Mutations in an antibody Fv directed at UPF0102 protein BGO01_10970

The antibody covered a surface of the bacterial UPF0102 protein BGO01_10970 made up of a helix near the N-terminus, the short loop after it and the neighbouring strands. This surface mixed hydrophobic side chains with polar and charged ones. All structures and changes in binding described here were computed, and none was measured.

Target sequence: MSRRPGTDAEDQAARYLTQLGYTLVTRRFKAQKGEIDLVALDGDTLVFVEVKERLTGFSPEEAVGSRKVSRLISASQEYINKMEEYSRAVRFDVIAIDRDGLRHHIGSIEP

Starting Fv: VH: QVQLVESGAEVKKPGSSVKVSCKASGGISDTNVFSWVRQAPGRGLEWMGRFILLNGRTNYAQNFPGRVTITADKSTSTVYMELRSLTSDDTAVYYCARSNLFSPETVWGQGTMVTVSS VL: AIRMTQSPSTLSASVGDRVTITCRASQTIFKFLAWYQQKPGKAPKLLIYDASKLQSGVPSRFSGSGSGTEFTLTISSLQPDDFATYYCQQDGASPVYTFGQGTRLEIK

Predicted starting complex, target first:
């Protein structure tokens, strides 16, 4: 069975976050209105992480479309409700990975 | 090739403190993470804590409540572990280990024997 | 803290044997498990990282498998150099890392 391109990038992002001191809570949380690539804790802050990968061509930091952002926010609300995480601060990060390396954009998506 | 060189063996009295150094011969960078691990004679490995160069954060094992402090000095490429309120149960070899934010490779120091006796 | 339990505590085997050591975590650690080898008087040596990835320079007779809470280290054909103590370590699911208690592999 062949590996999906995003799986390796998500593995790199997950290892990076844990080495940075985050606690990895969930991978690939599927909600009715979207999916969250990684869910982590940065201290008391609940962090929803979008992993973007481009192996060739354009930079992975290319603008995230409004529909994608809306689906991510909806998925995060489903996560918070399911896990009863109502008391934590919430943050949305992007981790961009390409042939130039890994870049972590803290708080780069505002709800 | 990076080498981690730890300070020499120490003999300490109960109630005192010890500070072990770990110098990285190739330097240190913000991508480095340093851990301290100890091993009492005939016993297993016990993780003590870590220092994350990028953001200065530390994490400590619960077994050392308030007794361990890990610091770094970038100018001398040296990381320190201080263990306070020593007892004979703290007699062990103390290792430093270095990992990286982007790589799982871990480099280990040679170990520092700390003996706590009256 | 995440508890890591190894079995067996001691294992006797002969050169050429296939050997399996297991490690169980008290909660999911995804794949963030390392295996170390340690010989008397020496620092630990990393063998396997991310549950199954072989560290550079480590012989291919070593392999790792597992995810979640159950992990194994396998030595396919035991060599004289392999008699040592083996430790698993959770090194990524929590910022507080944890070693298993160790498995001493002895010559029969």
């Amino acid at each position: 069975m062949s590996r999906r391109p995003g799986t390796d990038a998500e593995d790199q992002a997950a290892r990076y976050l844990t080495q940075l001191g985050y606690t990895l809570v969930t991978r690939r949380f599927k909600a009715q209105k979207g999916e969250i690539d990684l869910v982590a804790l940065d201290g008391d802050t609940l962090v929803f992480v979008e992993v973007k990968e481009r192996l060739t061509g354009f930079s992975p930091e290319e603008a995230v479309g409004s529909r994608k952002v809306s689906r991510l926010i909806s998925a995060s609300q489903e996560y918070i409700n399911k896990m009863e995480e109502y008391s934590r601060a919430v943050r949305f990060d992007v981790i961009a990975i390409d042939r130039d390396g890994l870049r972590h954009h803290i708080g780069s998506i505002e709800p | 090739q990076v080498q981690l060189v730890e300070s020499g063996a120490e003999v300490k009295k109960p109630g005192s403190s010890v500070k072990v150094s770990c110098k990285a011969s190739g330097g240190i960078s913000d991508t480095n993470v340093f851990s301290w691990v100890r091993q009492a004679p005939g016993r297993g490995l016990e993780w003590m804590g870590r220092f994350i160069l990028l953001n200065g954060r530390t994490n400590y094992a619960q077994n050392f409540p308030g007794r361990v402090t890990i610091t770094a000095d970038k100018s001398t490429s040296t990381v320190y572990m201080e263990l306070r309120s020593l007892t004979s149960d703290d007699t062990a070899v103390y290792y430093c280990a270095r990992s990286n934010l982007f790589s799982p490779e871990t480099v280990w120091g040679q170990g520092t024997m700390v003996t706590v006796s009256s | 803290a995440i508890r890591m339990t190894q079995s067996p505590s001691t294992l006797s085997a002969s050169v050429g044997d296939r050997v399996t050591i297991t490690c169980r975590a008290s909660q999911t650690i995804f794949k963030f498990l390392a295996w170390y080898q340690q010989k008397p008087g020496k620092a630990p040596k990393l063998l396997i990282y991310d549950a199954s990835k072989l560290q550079s320079g480590v012989p291919s007779r070593f392999s790792g498998s597992g995810s979640g809470t159950e992990f194994t280290l396998t030595i396919s054909s035991l060599q004289p150099d392999d008699f040592a103590t083996y430790y698993c370590q959770q090194d990524g699911a929590s910022p507080v890392y944890t070693f298993g208690q160790g498995t001493r592999l002895e010559i029969k």

Residues of the heavy chain (HC) and light chain (LC) are numbered sequentially along each chain. Each variant was made from, and compared with, the best design up to that point, called the parent.

LC K31->R, in CDR-L1, left the modelled interaction essentially unchanged. Neither lysine nor arginine held a steady contact with the target, so exchanging one positive side chain for another had little to alter.

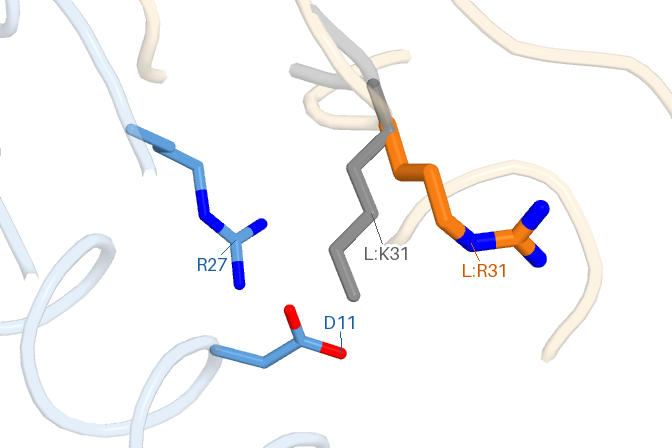
LC K31->R near target D11 and R27, with the old side chain in gray, the new one in orange and target residues in blue. These views use one predicted model apiece and draw its polar contacts as dashes; the description keeps to bonds found in a majority of the models.

With HC F102->I, in CDR-H3, predicted binding stayed about level. Phenylalanine had rested against target Y16 and L102, whereas the smaller isoleucine reached only Y16. A backbone hydrogen bond from LC D91 to target R15 also disappeared, but these losses carried no evident cost.

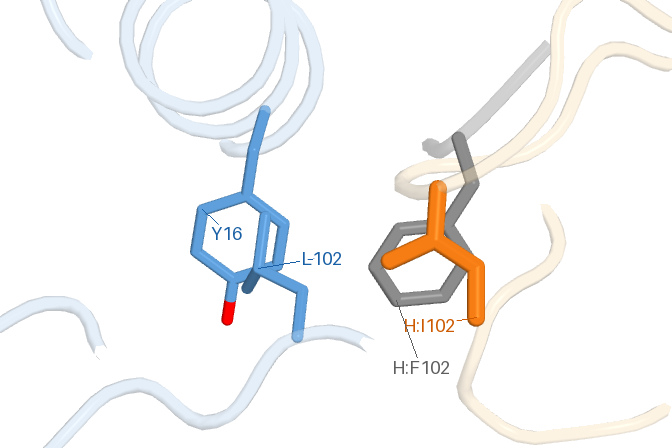
HC F102->I with target Y16 and L102.

LC K31->S made no appreciable difference to the modelled interaction. Serine, like lysine, formed no lasting contact, suggesting that neither length nor charge mattered here in this parent.

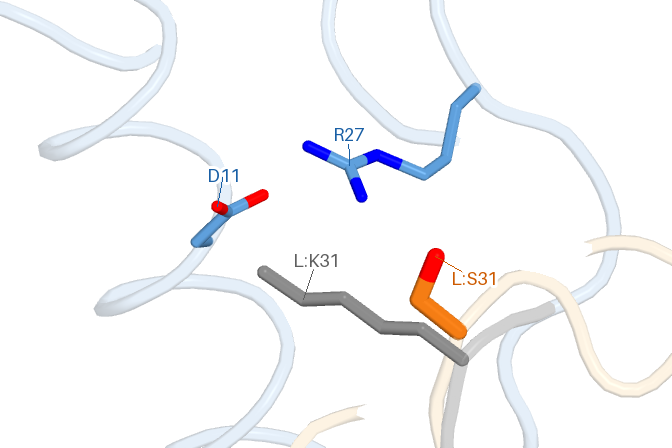
LC K31->S with target D11 and R27.

HC L101->I, in CDR-H3, was neutral in the model. Leucine had lain against target Y16, Q19 and L20 at the end of the helix. Isoleucine, equally hydrophobic but branched closer to the backbone, kept Y16 and Q19 and gave up L20.

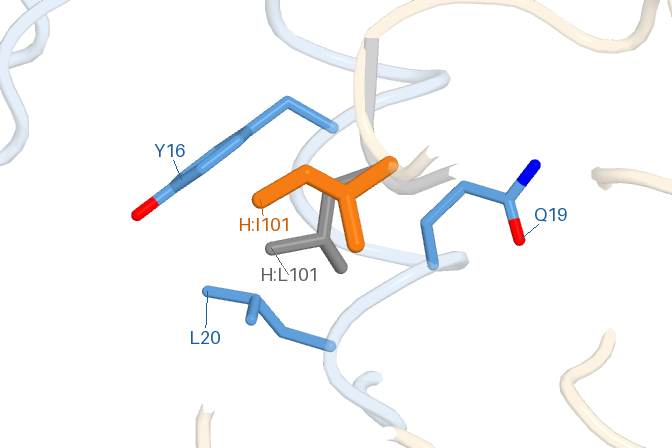
HC L101->I with target Y16, Q19 and L20.

HC V33->Y, in CDR-H1, weakened the modelled interaction. Valine had only grazed target Q19, and with tyrosine the complex could not be placed reliably. The ring may have been too large for this site, although no dependable contacts were available to confirm that.

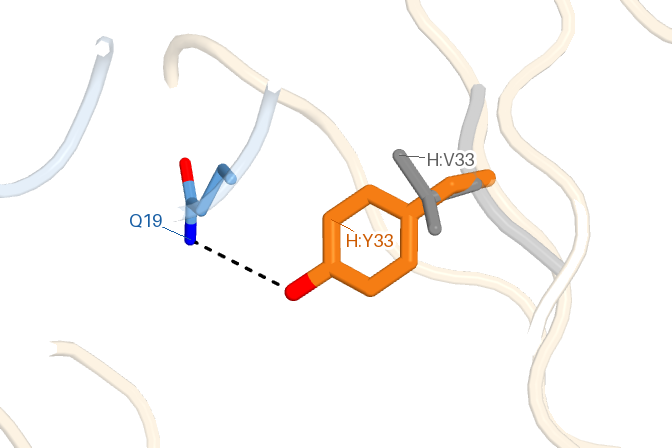
HC V33->Y with target Q19.

After HC V33->I, the modelled interaction was much as before. The extra carbon brought the side chain into fuller contact with target Q19, and HC R50 also settled against that residue. A small enlargement thus fitted without an evident benefit, and the starting design remained the parent.

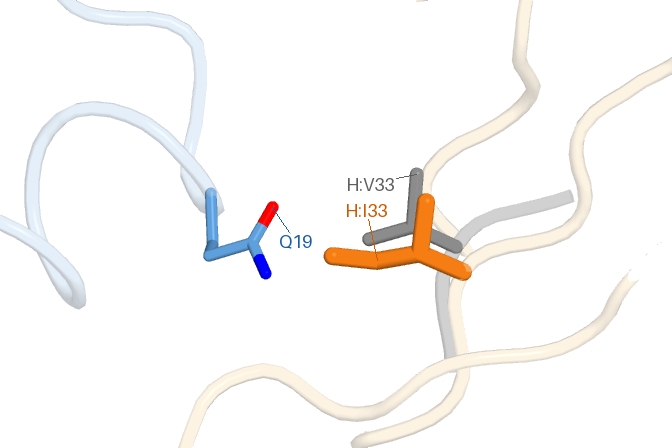
HC V33->I with target Q19.

HC F102->Y strengthened the modelled interaction, and this variant became the parent. Tyrosine lay against target Y16 and L102 just as phenylalanine had. Its hydroxyl may have suited a partly exposed site, but the contacts did not explain the gain.

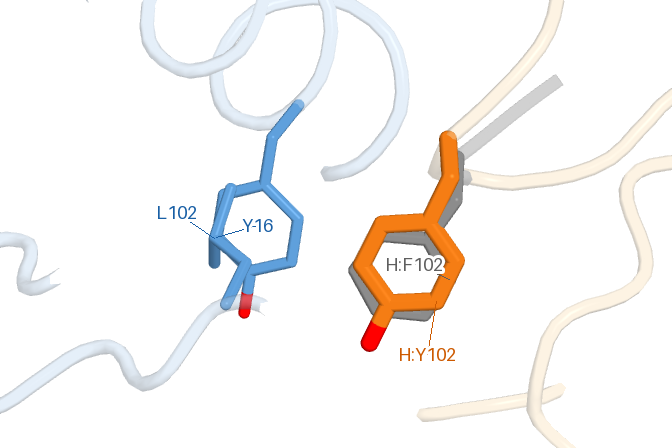
HC F102->Y with target Y16 and L102.

HC L101->I, repeated on the new parent, again left predicted binding about the same. Isoleucine once more retained target Y16 and Q19 but not L20. Elsewhere, LC K31 moved against target D11 and formed a salt bridge, with no net advantage.

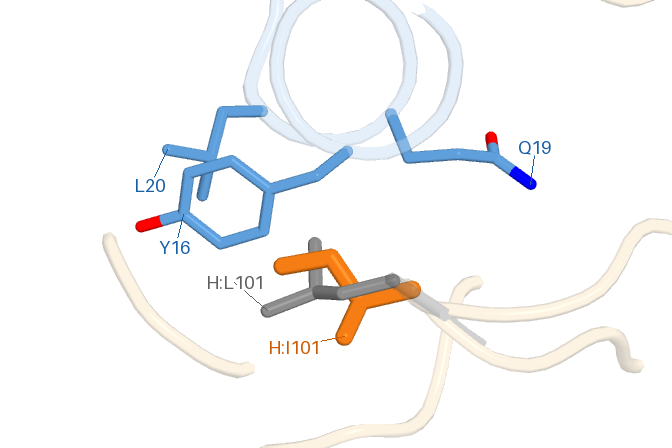
HC L101->I with target Y16, Q19 and L20.

The mutation HC R57->Y, in CDR-H2, made the modelled interaction far weaker. Arginine had formed a salt bridge with target D42, which the uncharged tyrosine could not replace, and the ring merely brushed target L20. HC N55 also lost its hydrogen bond to the L20 backbone. New contacts of HC R50 with target Q19 and of LC K31 with target D11 did not compensate, pointing to the D42 pairing as a likely anchor.

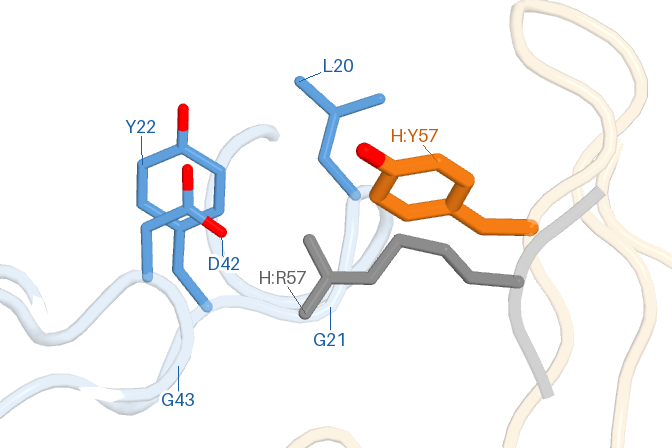
HC R57->Y with target L20, G21, Y22, D42 and G43.

LC D91->I, in CDR-L3, gave a stronger modelled interaction and was carried forward. Aspartate had engaged target R15 through a salt bridge and a backbone hydrogen bond, while isoleucine made only a glancing contact with target T18. Elsewhere, HC S99 gained a hydrogen bond to target Q19, LC F30 reached target T26, and LC K31 paired with target D11. Burying a carboxylate is costly, so removing it may have let the surrounding loops settle more favorably.

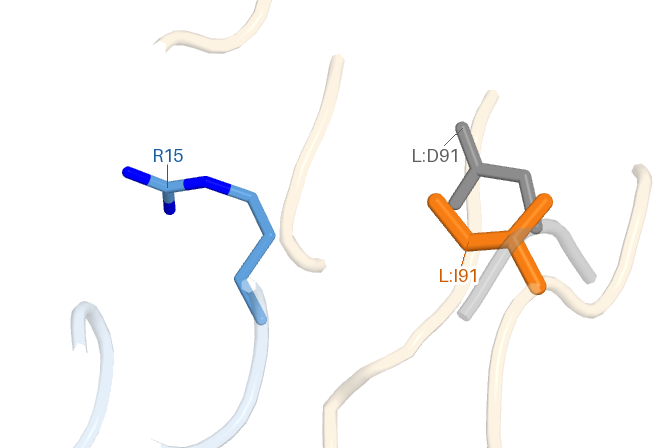
LC D91->I with target R15.

With LC G92->Y, also in CDR-L3, the modelled interaction became weaker. In the parent, glycine made a backbone-to-backbone hydrogen bond with target L24, and tyrosine replaced this with side-chain packing against the same residue. The contacts of LC F30 with target T26, LC K31 with target D11 and LC P95 with target T23 were lost as well. The bulky ring probably kept the loop from approaching the strand closely.

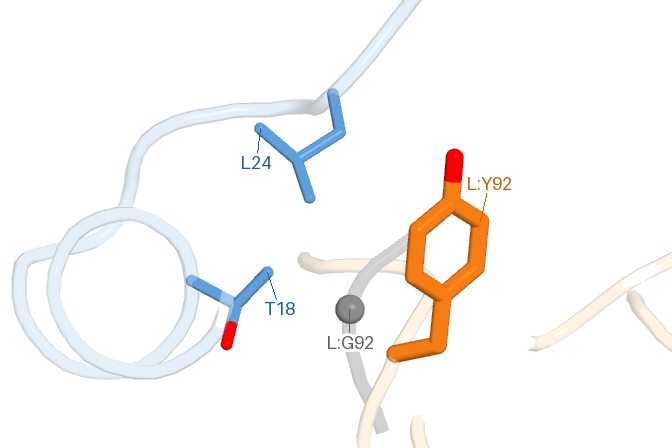
LC G92->Y with target T18 and L24.

LC F32->R, in CDR-L1, sharply weakened the modelled interaction. Phenylalanine had covered target A14, T18 and L24, a largely nonpolar patch between helix and strand. The arginine variant had no trustworthy docked arrangement, so its contacts were unknown. A positive charge would plausibly be ill suited to that patch, especially beside target R15.

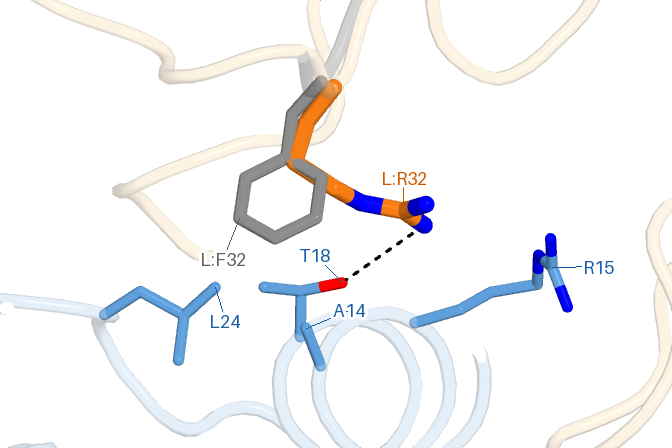
LC F32->R with target A14, R15, T18 and L24.

For LC F30->Y, in the same loop, predicted binding was much weaker. Phenylalanine had lain along the target strand, across L24, V25, T26 and R27. Tyrosine touched L24, T26 and R27 only lightly and lost V25. The added hydroxyl apparently could not be accommodated without loosening the ring's fit.

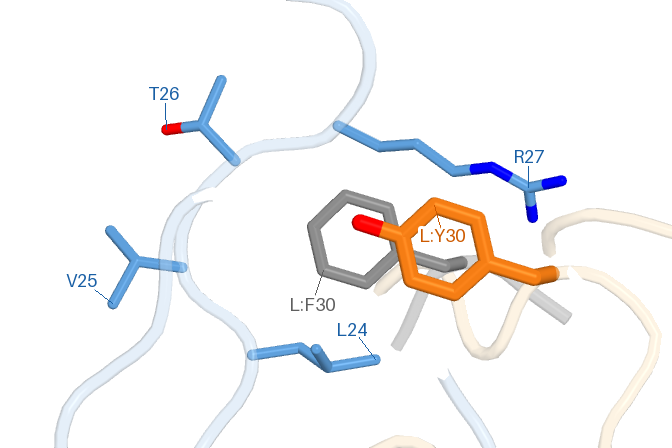
LC F30->Y with target L24, V25, T26 and R27.

HC N55->G, in CDR-H2, had little effect on the modelled interaction. Asparagine's hydrogen bond to the backbone of target L20 vanished, and glycine made no steady contact. HC R57 gained a hydrogen bond to the backbone of target G21, which may have offset the loss.

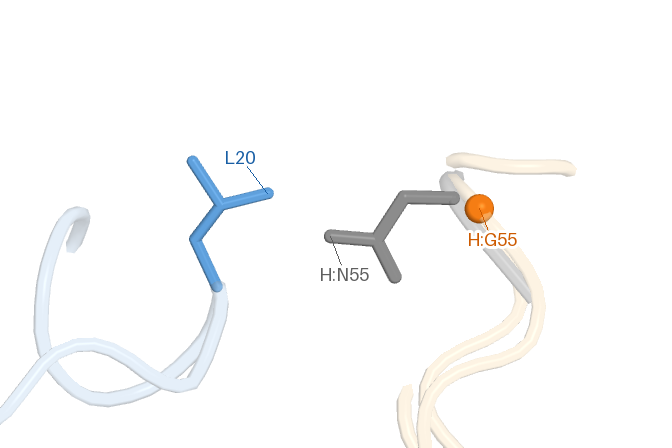
HC N55->G with target L20.

LC K53->H, in CDR-L2, reduced the strength of the modelled interaction. Lysine had formed a salt bridge with target D11, despite lying near the like charge of target R15. The shorter, mostly neutral histidine made no stable contact, so the attraction to D11 had probably outweighed that repulsion.

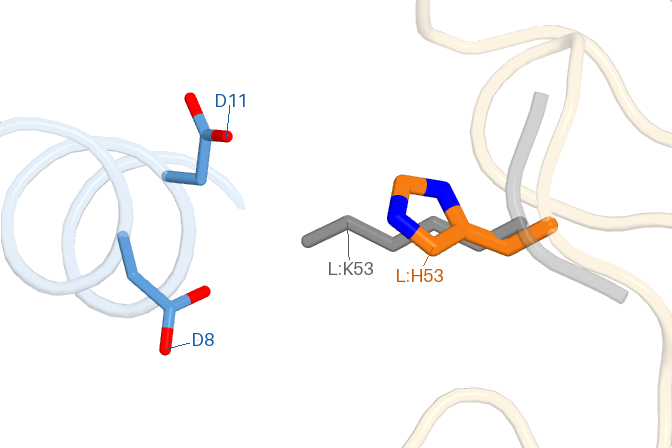
LC K53->H with target D8 and D11.

LC F32->L made the modelled interaction stronger and provided the next parent. Leucine kept the contacts with target A14 and L24 and exchanged T18 for R15. LC Y49, in the framework, also came against target R15, and the backbones of HC N100 and LC I91 gained hydrogen bonds to target Q19 and T18, respectively. LC P95 lost contact with target T23. A smaller side chain that was still hydrophobic may have allowed the helix to sit closer.

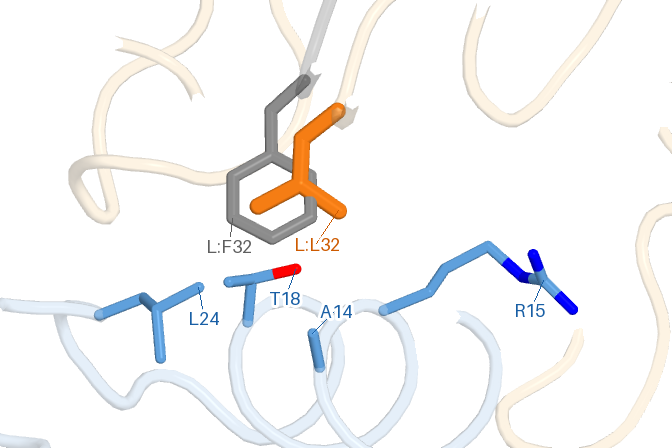
LC F32->L with target A14, R15, T18 and L24.

LC I91->F neither strengthened nor weakened the modelled interaction appreciably, and the parent was retained. Phenylalanine preserved the backbone hydrogen bond to target T18 and lay against target R15, while LC Y97 gained a hydrogen bond to the T18 backbone. LC L32 lost its own R15 contact, so one packing partner seemed to have replaced another.

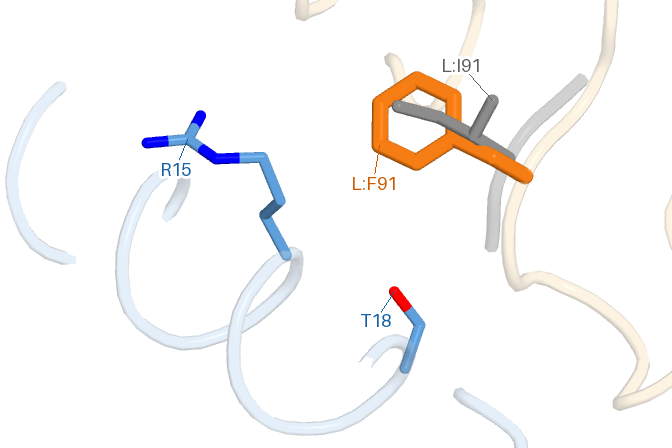
LC I91->F with target R15 and T18.

The best design overall combined HC F102->Y/LC D91->I/LC F32->L. Its modelled interaction was far stronger than that of the starting Fv, and its interface was predicted with confidence.

Final Fv: VH: QVQLVESGAEVKKPGSSVKVSCKASGGISDTNVFSWVRQAPGRGLEWMGRFILLNGRTNYAQNFPGRVTITADKSTSTVYMELRSLTSDDTAVYYCARSNLYSPETVWGQGTMVTVSS VL: AIRMTQSPSTLSASVGDRVTITCRASQTIFKLLAWYQQKPGKAPKLLIYDASKLQSGVPSRFSGSGSGTEFTLTISSLQPDDFATYYCQQIGASPVYTFGQGTRLEIK

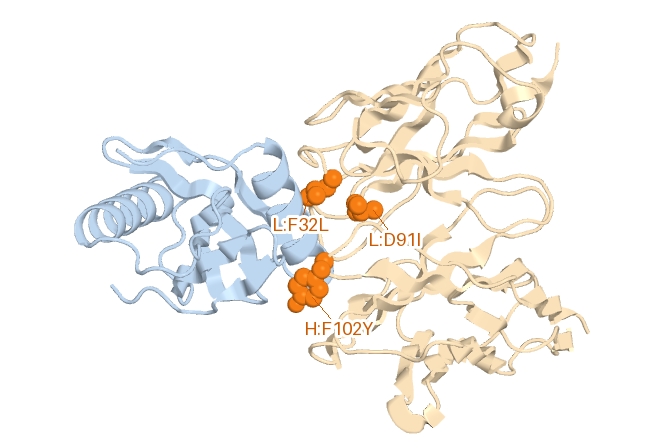
The final complex, with the target in pale blue, the Fv in pale orange and the side chains that differ from the start as orange spheres.

Taken together, the predictions favored hydrophobic cover over the target's helix and adjoining strand, flanked by matched charges. Phenylalanine suited LC 30 along target L24 to R27, and leucine suited LC 32 over target A14, R15 and L24. At LC 91, isoleucine was preferred to aspartate and phenylalanine served about equally, while LC D50 still supplied a salt bridge to target R15. Around target Y16, the model favored tyrosine at HC 102 and accepted leucine or isoleucine at HC 101. It also favored keeping HC R57 opposite target D42, and LC K53 opposite target D11 and, in the final design, D8.

The changes to avoid, by these predictions, were replacing either of those positive residues with an uncharged ring, placing arginine at LC 32, and introducing tyrosine at LC 30, LC 92 or HC 33. Glycine at LC 92 and a small aliphatic residue at HC 33 were the better fits, whereas LC 31 and HC 55 tolerated the substitutions tried.